# Mutating a minibinder against Sen2-1

The target is the tRNA-splicing endonuclease subunit Sen2-1 from Mesangiospermae.

Target sequence: MAPRWKWKGAEAKALAEPVSKTVSELRSSLTQTEALGFLSSCNVLLSVESEEAELLDRCCFGRLVVGAEKDKRWIQLSFEEAFFLFYKLKCIKICLHGRSLENEVDLWRSMSSFKQDFAILYKAYSHLRSKNWIVRSGLQYGVDFVVYRHHPSLVHSEYAVLVQSIGGNDRLKVWSDIHCSVRLTGSVAKSLLVLYVNRKVNTEKMNLPLCLEDYTVEEQTIRRWSPELSREDETRT

Starting binder sequence: GATIELKDFRFLEDDPDFIAEIYVVVRTPNRTFRVYIYISRDLKTAQFIIFDEDDDEPPYEIEVPFNAKSVQRVFNILLNS

Predicted starting complex, target first:
Amino acid sequence: MAPRWKWKGAEAKALAEPVSKTVSELRSSLTQTEALGFLSSCNVLLSVESEEAELLDRCCFGRLVVGAEKDKRWIQLSFEEAFFLFYKLKCIKICLHGRSLENEVDLWRSMSSFKQDFAILYKAYSHLRSKNWIVRSGLQYGVDFVVYRHHPSLVHSEYAVLVQSIGGNDRLKVWSDIHCSVRLTGSVAKSLLVLYVNRKVNTEKMNLPLCLEDYTVEEQTIRRWSPELSREDETRT
Amino acid sequence: GATIELKDFRFLEDDPDFIAEIYVVVRTPNRTFRVYIYISRDLKTAQFIIFDEDDDEPPYEIEVPFNAKSVQRVFNILLNS
């Protein structure tokens, strides 16, 4: 009889409300208040009321900037977070050089010029959000993202995420890379999720968000098998 | 140098999750791996259980889509050990 290494992940029991519902509430609230972001070379600063700031925190979009005005909150968004809110959810506006950007092409070009590999990283970010993951930066752990089923204050992360592309920076080329990556992320997540974001066709749409339709995402998971995780139950928290 | 040797292949008639198990030994000048590959019943995923014989730690579990490119990628990583 061949050995079988199946196990079930831990289930969060803190909150019953699905992340998708909170994101829908956020989308509606940001749209109604006409939330405005200001693009810089490294991030987007979003100006919101306290209610929207709370919703953004519950969905883990951005970081609160301390010391802002009492009536307004400033949320610092990554380019991926900002473009997702602007383009996918269509719930914020973004201003560049004192002018509101009316179309996604100009924003895409600006962000792509400021950030190498923006298209690949945004495709991966959007993929994770479409699966209702809460997504945080993984930079301090040597990965691109860390994902959670619920708010990080309530649950441990499920995956540390590496984003890879064919012909790009390959962090998993030889066997020793697997060992090193799993060791580096072991304190933050149970498993490593590798997202291979591959471009099928080189088209004139390279600098447009429509080029995202030419990318595919393939998931690969890696973990170190453990006797504790292979046991039938994770009955205790 | 490197070799891949098929040791066993069998269908898993009574397993609710997997249709097949493939046992392969991968040898390079530096390492020997014992590799078990489980194919899901819907034929969409391949799960690799990889024992590095030079390492006393638990095996690695790597899961990929069941297609030629993804399977080959895992083997290429082993062959570059």
């Amino acid at each position: 009889m061949a050995p079988r290494w199946k196990w079930k992940g831990a289930e969060a029991k803190a909150l019953a409300e699905p992340v998708s519902k909170t994101v829908s509430e956020l989308r509606s609230s940001l749209t109604q208040t006409e939330a405005l972001g200001f693009l810089s070379s490294c991030n987007v600063l979003l100006s919101v009321e306290s209610e929207e700031a709370e919703l953004l925190d519950r969905c883990c979009f951005g970081r609160l900037v301390v010391g802002a005005e009492k009536d307004k909150r400033w949320i610092q968004l990554s380019f991926e977070e900002a473009f997702f809110l602007f383009y996918k959810l269509k719930c914020i506006k973004i201003c560049l050089h004192g002018r509101s950007l009316e179309n996604e092409v100009d924003l895409w070009r600006s962000m792509s010029s400021f950030k190498q590999d923006f298209a690949i990283l945004y495709k991966a970010y959007s993929h994770l959000r479409s699966k209702n993951w809460i997504v945080r930066s993984g930079l301090q752990y040597g990965v691109d993202f860390v994902v959670y089923r619920h708010h990080p204050s309530l649950v441990h992360s499920e995956y540390a995420v590496l984003v890879q592309s064919i012909g790009g920076n390959d962090r998993l080329k030889v066997w020793s890379d697997i060992h090193c990556s799993v060791r580096l992320t072991g304190s933050v997540a149970k498993s490593l999720l590798v997202l291979y974001v591959n471009r099928k066709v080189n088209t004139e749409k390279m600098n447009l968000p429509l080029c995202l339709e030419d990318y595919t995402v393939e998931e690969q998971t890696i973990r170190r098998w453990s006797p504790e995780l292979s046991r039938e139950d994770e009955t205790r928290t | 140098g490197a070799t891949i040797e098929l040791k066993d292949f069998r269908f898993l008639e009574d397993d609710p999750d997997f249709i097949a198990e493939i046992y392969v030994v991968v040898r390079t000048p530096n390492r020997t791996f014992r590799v078990y590959i489980y194919i899901s019943r819907d034929l969409k995923t391949a799960q690799f259980i990889i024992f590095d014989e030079d390492d006393d730690e638990p095996p690695y579990e790597i899961e990929v889509p069941f297609n030629a490119k993804s399977v080959q990628r895992v083997f290429n990583i082993l062959l570059n050990s």

All structures and binding outcomes here are computed predictions, with no experiment behind them.

## The binder's sheet and loops

The first step mutates binder Asp17 to Ser, Phe33 to Glu and Glu57 to Val, and the predicted outcome is a loss of binding. Phe33, on strand 3, packs against target Trp175, whereas Glu hydrogen-bonds to it. Loop residue Glu57 gives up its salt bridges to target Arg183 and Arg224, and loop position 17 makes no lasting contact either way. The binder shifts, and its Asp52 loses a hydrogen bond to Trp175. Replacing an aromatic neighbor of that tryptophan with a charge is a plausible cost, but the mutations cannot be separated. None is kept.

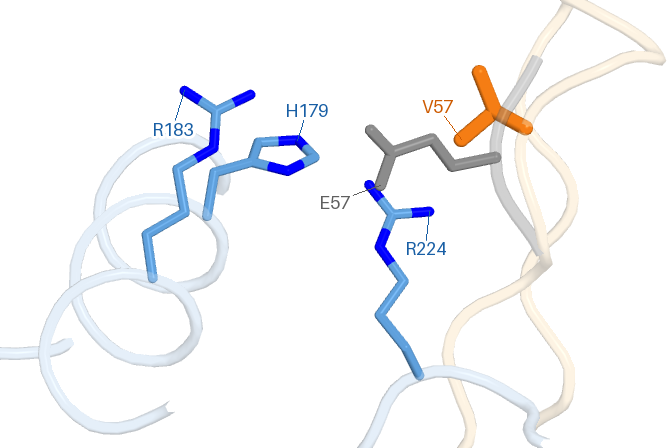
Binder Glu57 to Val, with the old side chain gray, the new one orange, and target His179, Arg183 and Arg224 blue. Here and below, any dashes link polar atoms that lie close in one sampled model; only those that persist from model to model count as bonds in the text.

Mutating binder Glu21 to Met is predicted to be affinity-neutral. Neither side chain at this strand 2 position holds a contact with the target, so the change in chemistry probably goes unfelt. The starting design remains the best so far.

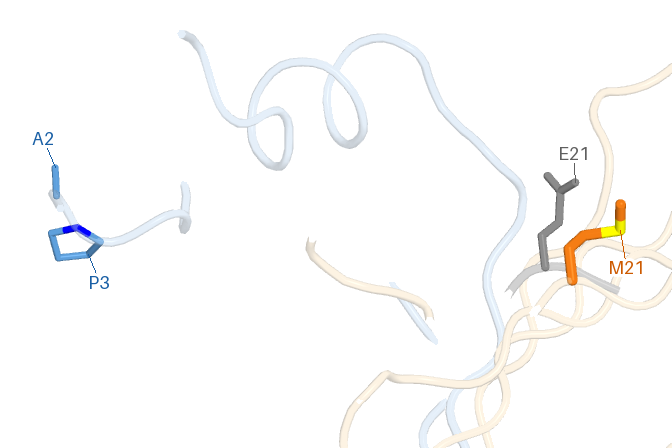
Binder Glu21 to Met, shown with target Ala2 and Pro3.

The binder's Ile49 to Leu variant is modelled as affinity-preserving. Ile49, on strand 4, has no stable partner on the target, while Leu reaches target Trp225. The added hydrophobic contact brings no clear benefit, and Ile49 stays.

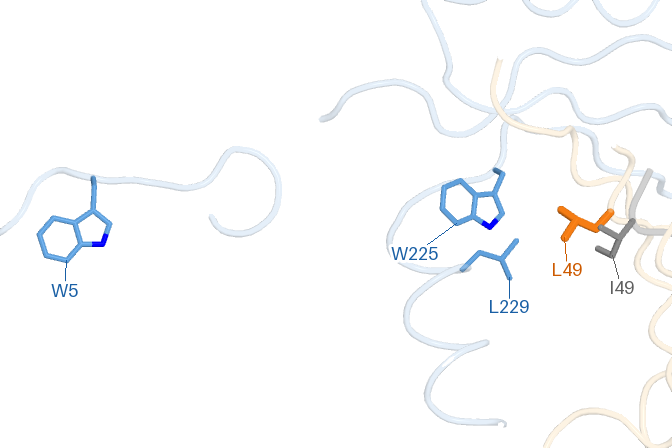
Binder Ile49 to Leu, with target Trp5, Trp225 and Leu229.

## Strand 5 and the binder's helix

Binder Tyr60 to Phe is expected to come out ahead of the best design so far. On strand 5, Tyr60 lies against target Trp175, Ile178, Val182 and Arg224 and hydrogen-bonds to His179 and Arg224. Phe loses those hydrogen bonds but keeps the packing and extends it to His179. Elsewhere, binder Asp52 gains packing against target Trp175, and binder Lys69 forms a salt bridge with target Glu218. This largely hydrophobic patch may prefer a nonpolar side chain, since burying a hydroxyl can cost more than its hydrogen bonds repay. Phe60 is carried forward.

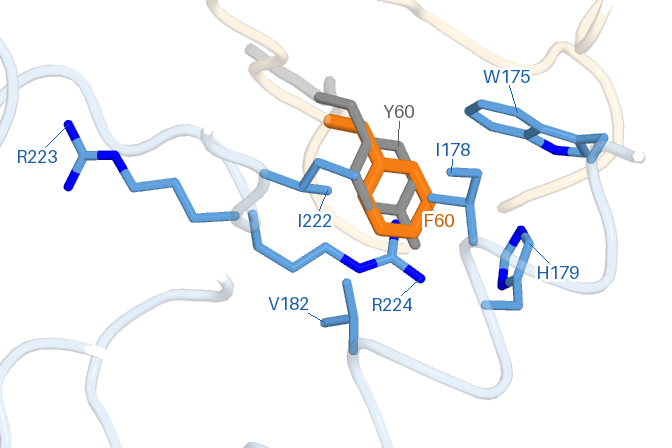
Binder Tyr60 to Phe, with target Trp175, Ile178, His179, Val182 and Arg224.

The Lys69 to Arg form of the binder is predicted to grip the target just as tightly. This helix position keeps its positive charge and its salt bridge to target Glu218, though it no longer rests against target Ile166. Lys69 is retained.

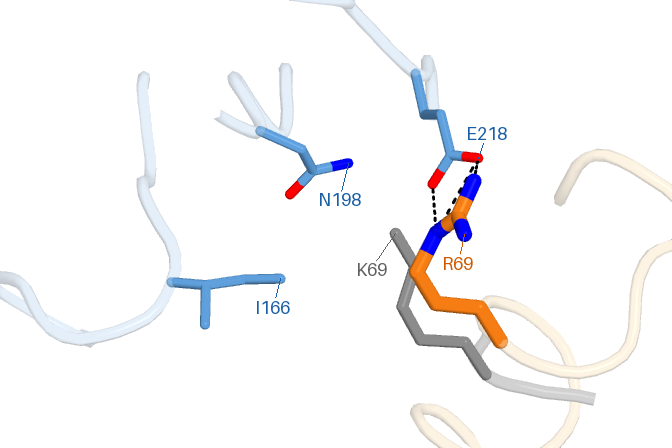
Binder Lys69 to Arg, with target Ile166, Asn198 and Glu218.

The computed outcome of binder Ile77 to Val is no real change in binding. From the helix, both side chains touch target Val174, Trp175 and Ile178, and the Val variant also shows a backbone hydrogen bond to Trp175. A branched hydrophobic residue one carbon smaller seems sufficient, but the design keeps Ile77.

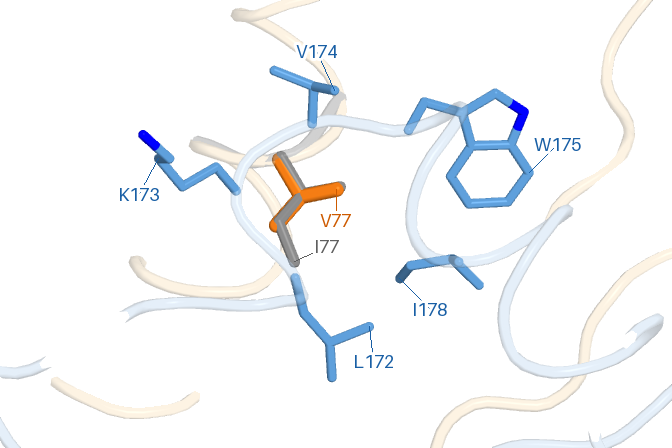
Binder Ile77 to Val, with target Val174, Trp175 and Ile178.

In the modelled complex, binder Lys69 to Asn is an affinity-neutral mutation. The shorter, uncharged side chain loses both the contact with target Ile166 and the salt bridge to target Glu218, which suggests that neither contributes much. The mutation is set aside.

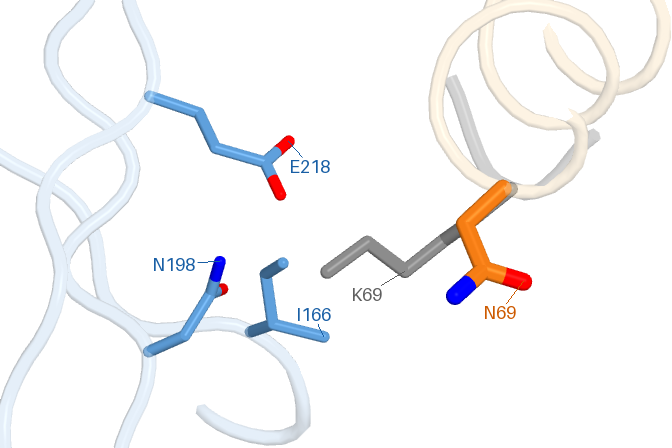
Binder Lys69 to Asn, with target Ile166, Asn198 and Glu218.

## Around target Trp175 and Glu218

The variant combining binder Phe33 to Leu, Phe51 to Arg and Glu61 to Asp is predicted to be strongly affinity-lowering. Leu33 still meets target Trp175, but Arg51, on strand 4, loses the contact Phe made with target Pro3. On strand 5, Asp61 keeps the backbone hydrogen bond to target Arg223 but, perhaps for lack of reach, loses the salt bridge to it and the packing against target Trp225. The binder moves, separating its Asp52 from target Trp175 and breaking the salt bridge from its Glu57 to target Arg224. No single mutation can be blamed, and all are discarded.

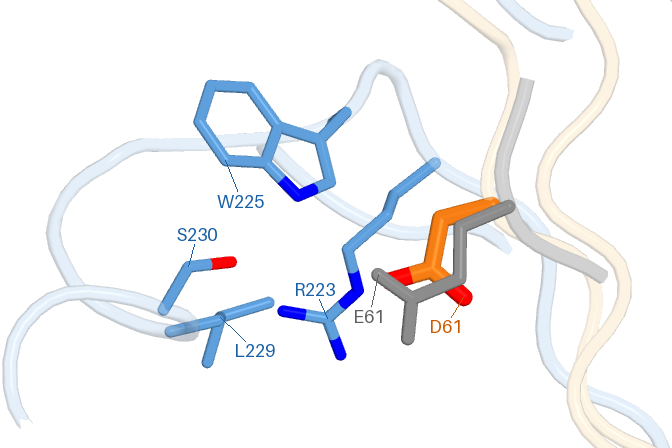
Binder Glu61 to Asp, with target Arg223, Trp225, Leu229 and Ser230.

Binder Ser70 to Arg is expected to fall behind the best design so far. Ser70, on the helix, only grazes target Glu218, whereas Arg forms a salt bridge with it and lies against target Tyr196. Binder Arg73 gains polar contacts with target Asp170 and Leu172, while binder Lys69 loses its bridge to Glu218. That bridge already appears dispensable, so the contacts do not explain the decline. Ser70 stays.

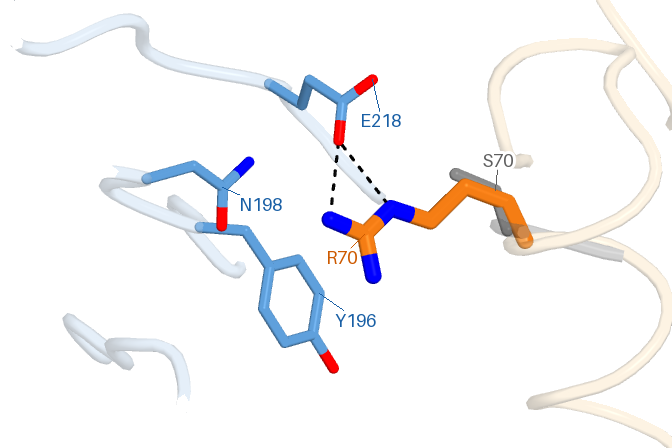
Binder Ser70 to Arg, with target Tyr196, Asn198 and Glu218.

With Arg31 to Tyr, Glu57 to Gly and Val64 to Ala, the binder is predicted to grip the target more tightly. On strand 3, Tyr31 packs against target Trp175, which Arg hardly reached. Gly57 gives up the salt bridge to target Arg224, and Ala64, on strand 5, only brushes target Gln220, where Val had packed. Binder Pro58 now rests against Arg224, and binder Ser81 hydrogen-bonds to the backbone of Trp175. Fuller enclosure of the tryptophan may outweigh the losses, although this step isolates no mutation. All three are carried forward alongside Phe60.

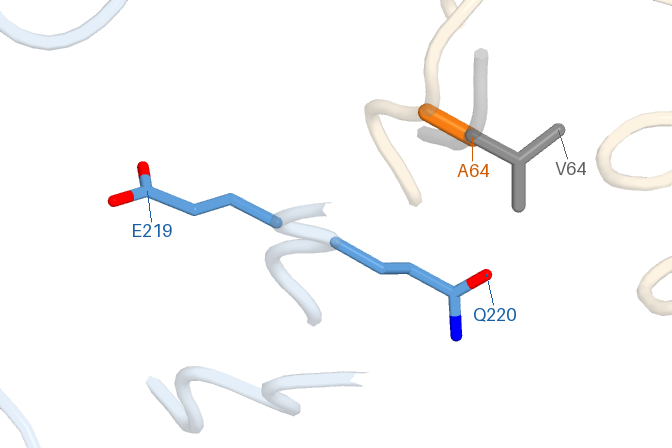
Binder Val64 to Ala, with target Glu219 and Gln220.

The predicted outcome of binder Leu78 to Lys is a large loss of binding. Like Leu, Lys at this helix position touches target Trp175, but the binder repositions and its Tyr31 leaves the tryptophan. New contacts from binder Asp15 to target Arg231 and from binder Asp55 to target His179 do not compensate. The hydrophobic cluster around Trp175 probably accommodates a charge poorly at this spot. Leu78 is retained.

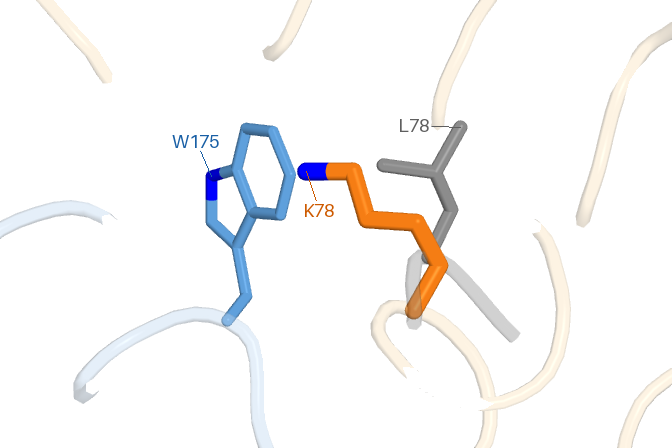
Binder Leu78 to Lys, with target Trp175.

Binder Arg73 to Phe is computed to be an affinity-reducing mutation. Either side chain reaches from the helix to target Tyr196, but only Arg can form the salt bridge with target Glu218. Packing against target Gln220 also passes from binder Ile62 to Ala64. The missing charge pair is the likeliest cause, and Arg73 stays.

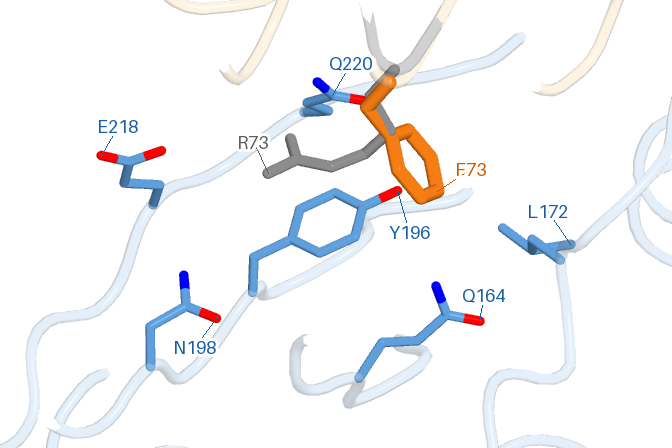
Binder Arg73 to Phe, with target Tyr196, Glu218 and Gln220.

## Around target His179 and Arg224

The variant with binder Phe51 to Tyr, Phe60 to Ile and Ser70 to Ala is modelled as affinity-preserving. Position 51 has no lasting target contact before or after, and position 70 still only skims target Glu218. Ile60 keeps most of the hydrophobic patch, missing target Val182, so a ring may not be essential there. Binder Asp52 lets go of target Trp175, and binder Asp55 loses its salt bridge to target Arg224, with no evident net cost. The best design so far is unchanged.

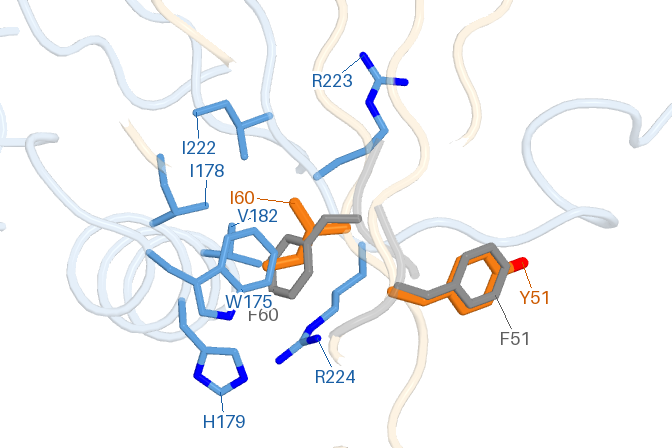
Binder Phe60 to Ile and Phe51 to Tyr, with target Trp175, Ile178, His179, Val182 and Arg224.

Binder Asp15 to Trp, Tyr38 to Arg and Pro58 to Tyr are together expected to come out level with the best design so far. Loop position 15 and strand 3 position 38 hold no target contact in either form. Tyr58, in the loop before strand 5, preserves the backbone hydrogen bond to target Arg224 and trades packing there for target Trp225, Ser226 and Pro227. The wider footprint yields no apparent gain, and none of the mutations is kept.

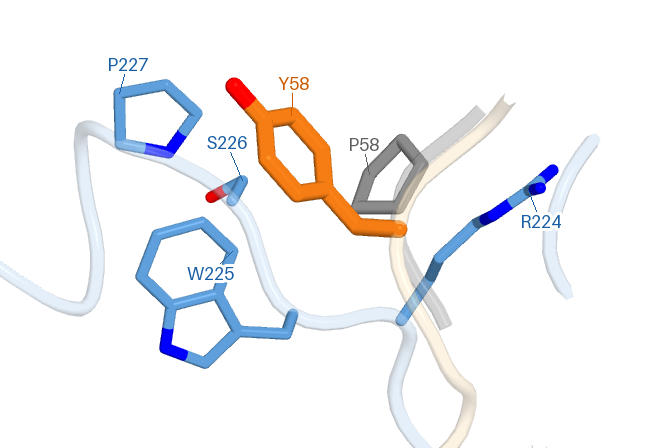
Binder Pro58 to Tyr, with target Arg224, Trp225, Ser226 and Pro227.

The binder carrying Asp52 to Arg, Phe60 to Met and Lys69 to Glu is predicted to grip the target less tightly. Arg52, on strand 4, loses the hydrogen bond and packing that Asp made with target Trp175. Met60 stays in the hydrophobic patch, exchanging target His179 for Ile222 and Arg223, while Glu69 puts a negative charge beside target Glu218. The binder shifts, its Tyr31 leaves Trp175, and its Asp55 loses the bridge to target Arg224. Charge repulsion and poorer cover of the tryptophan may both contribute, but their shares are unknown. These mutations are dropped.

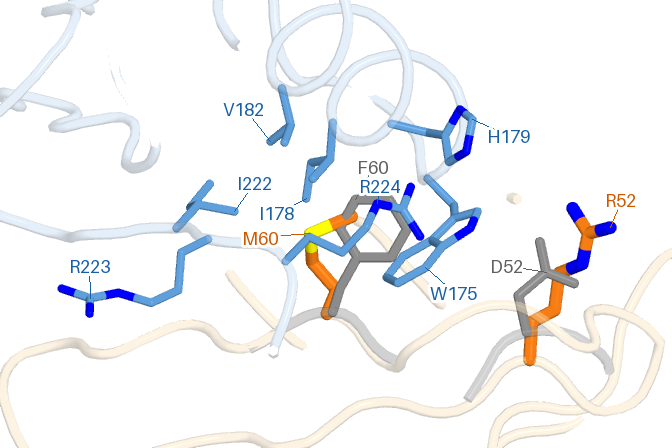
Binder Phe60 to Met and Asp52 to Arg, with target Trp175, His179, Ile222, Arg223 and Arg224.

## The interface as a whole

The best design overall carries Arg31 to Tyr, Glu57 to Gly, Tyr60 to Phe and Val64 to Ala. It is predicted to bind far better than the start, and its interface is modelled with confidence.

Final binder sequence: GATIELKDFRFLEDDPDFIAEIYVVVRTPNYTFRVYIYISRDLKTAQFIIFDEDDDGPPFEIEAPFNAKSVQRVFNILLNS

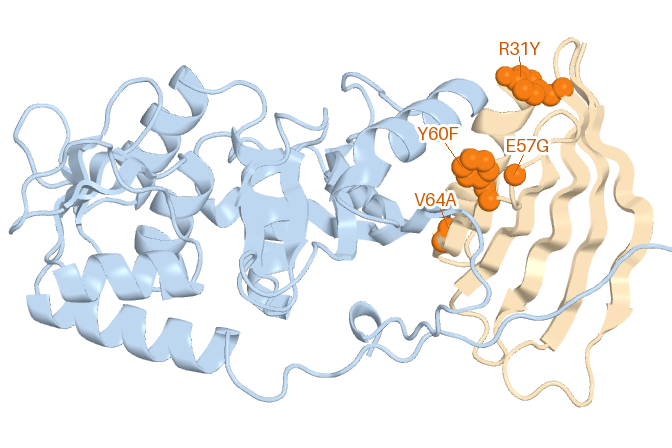
The final complex, with the target pale blue, the binder pale orange, and side chains that differ from the start as orange spheres.

The predictions favor a binder that surrounds target Trp175 with aromatic and aliphatic side chains, here Tyr31, Phe33, Ile50, Phe60 and Leu78. Binder Asp52 adds a hydrogen bond that appears optional. Binder position 60 also covers target Ile178, His179 and Val182 and suits a nonpolar residue: Phe improves on Tyr, and Ile is tolerated alongside other mutations. At binder position 77, either Ile or Val serves against target Val174 and Ile178.

Along the target's strand, the favored design pairs the backbones of binder Pro59, Glu61 and Glu63 with target Trp225, Arg223 and Thr221, while binder Ile62 lies against target Gln220 and Ile222. It keeps a positive residue at binder position 73 for target Glu218 and, on less direct evidence, Glu at position 61 for target Arg223. Salt bridges from binder positions 57 and 69 appear expendable.

The predictions disfavor Lys at binder position 78 strongly, and also Phe at 73 and Arg at 70. Combinations that shift the binder and disturb its contacts around target Trp175 fare poorly as well, and extra packing against target Trp225 brings no predicted gain.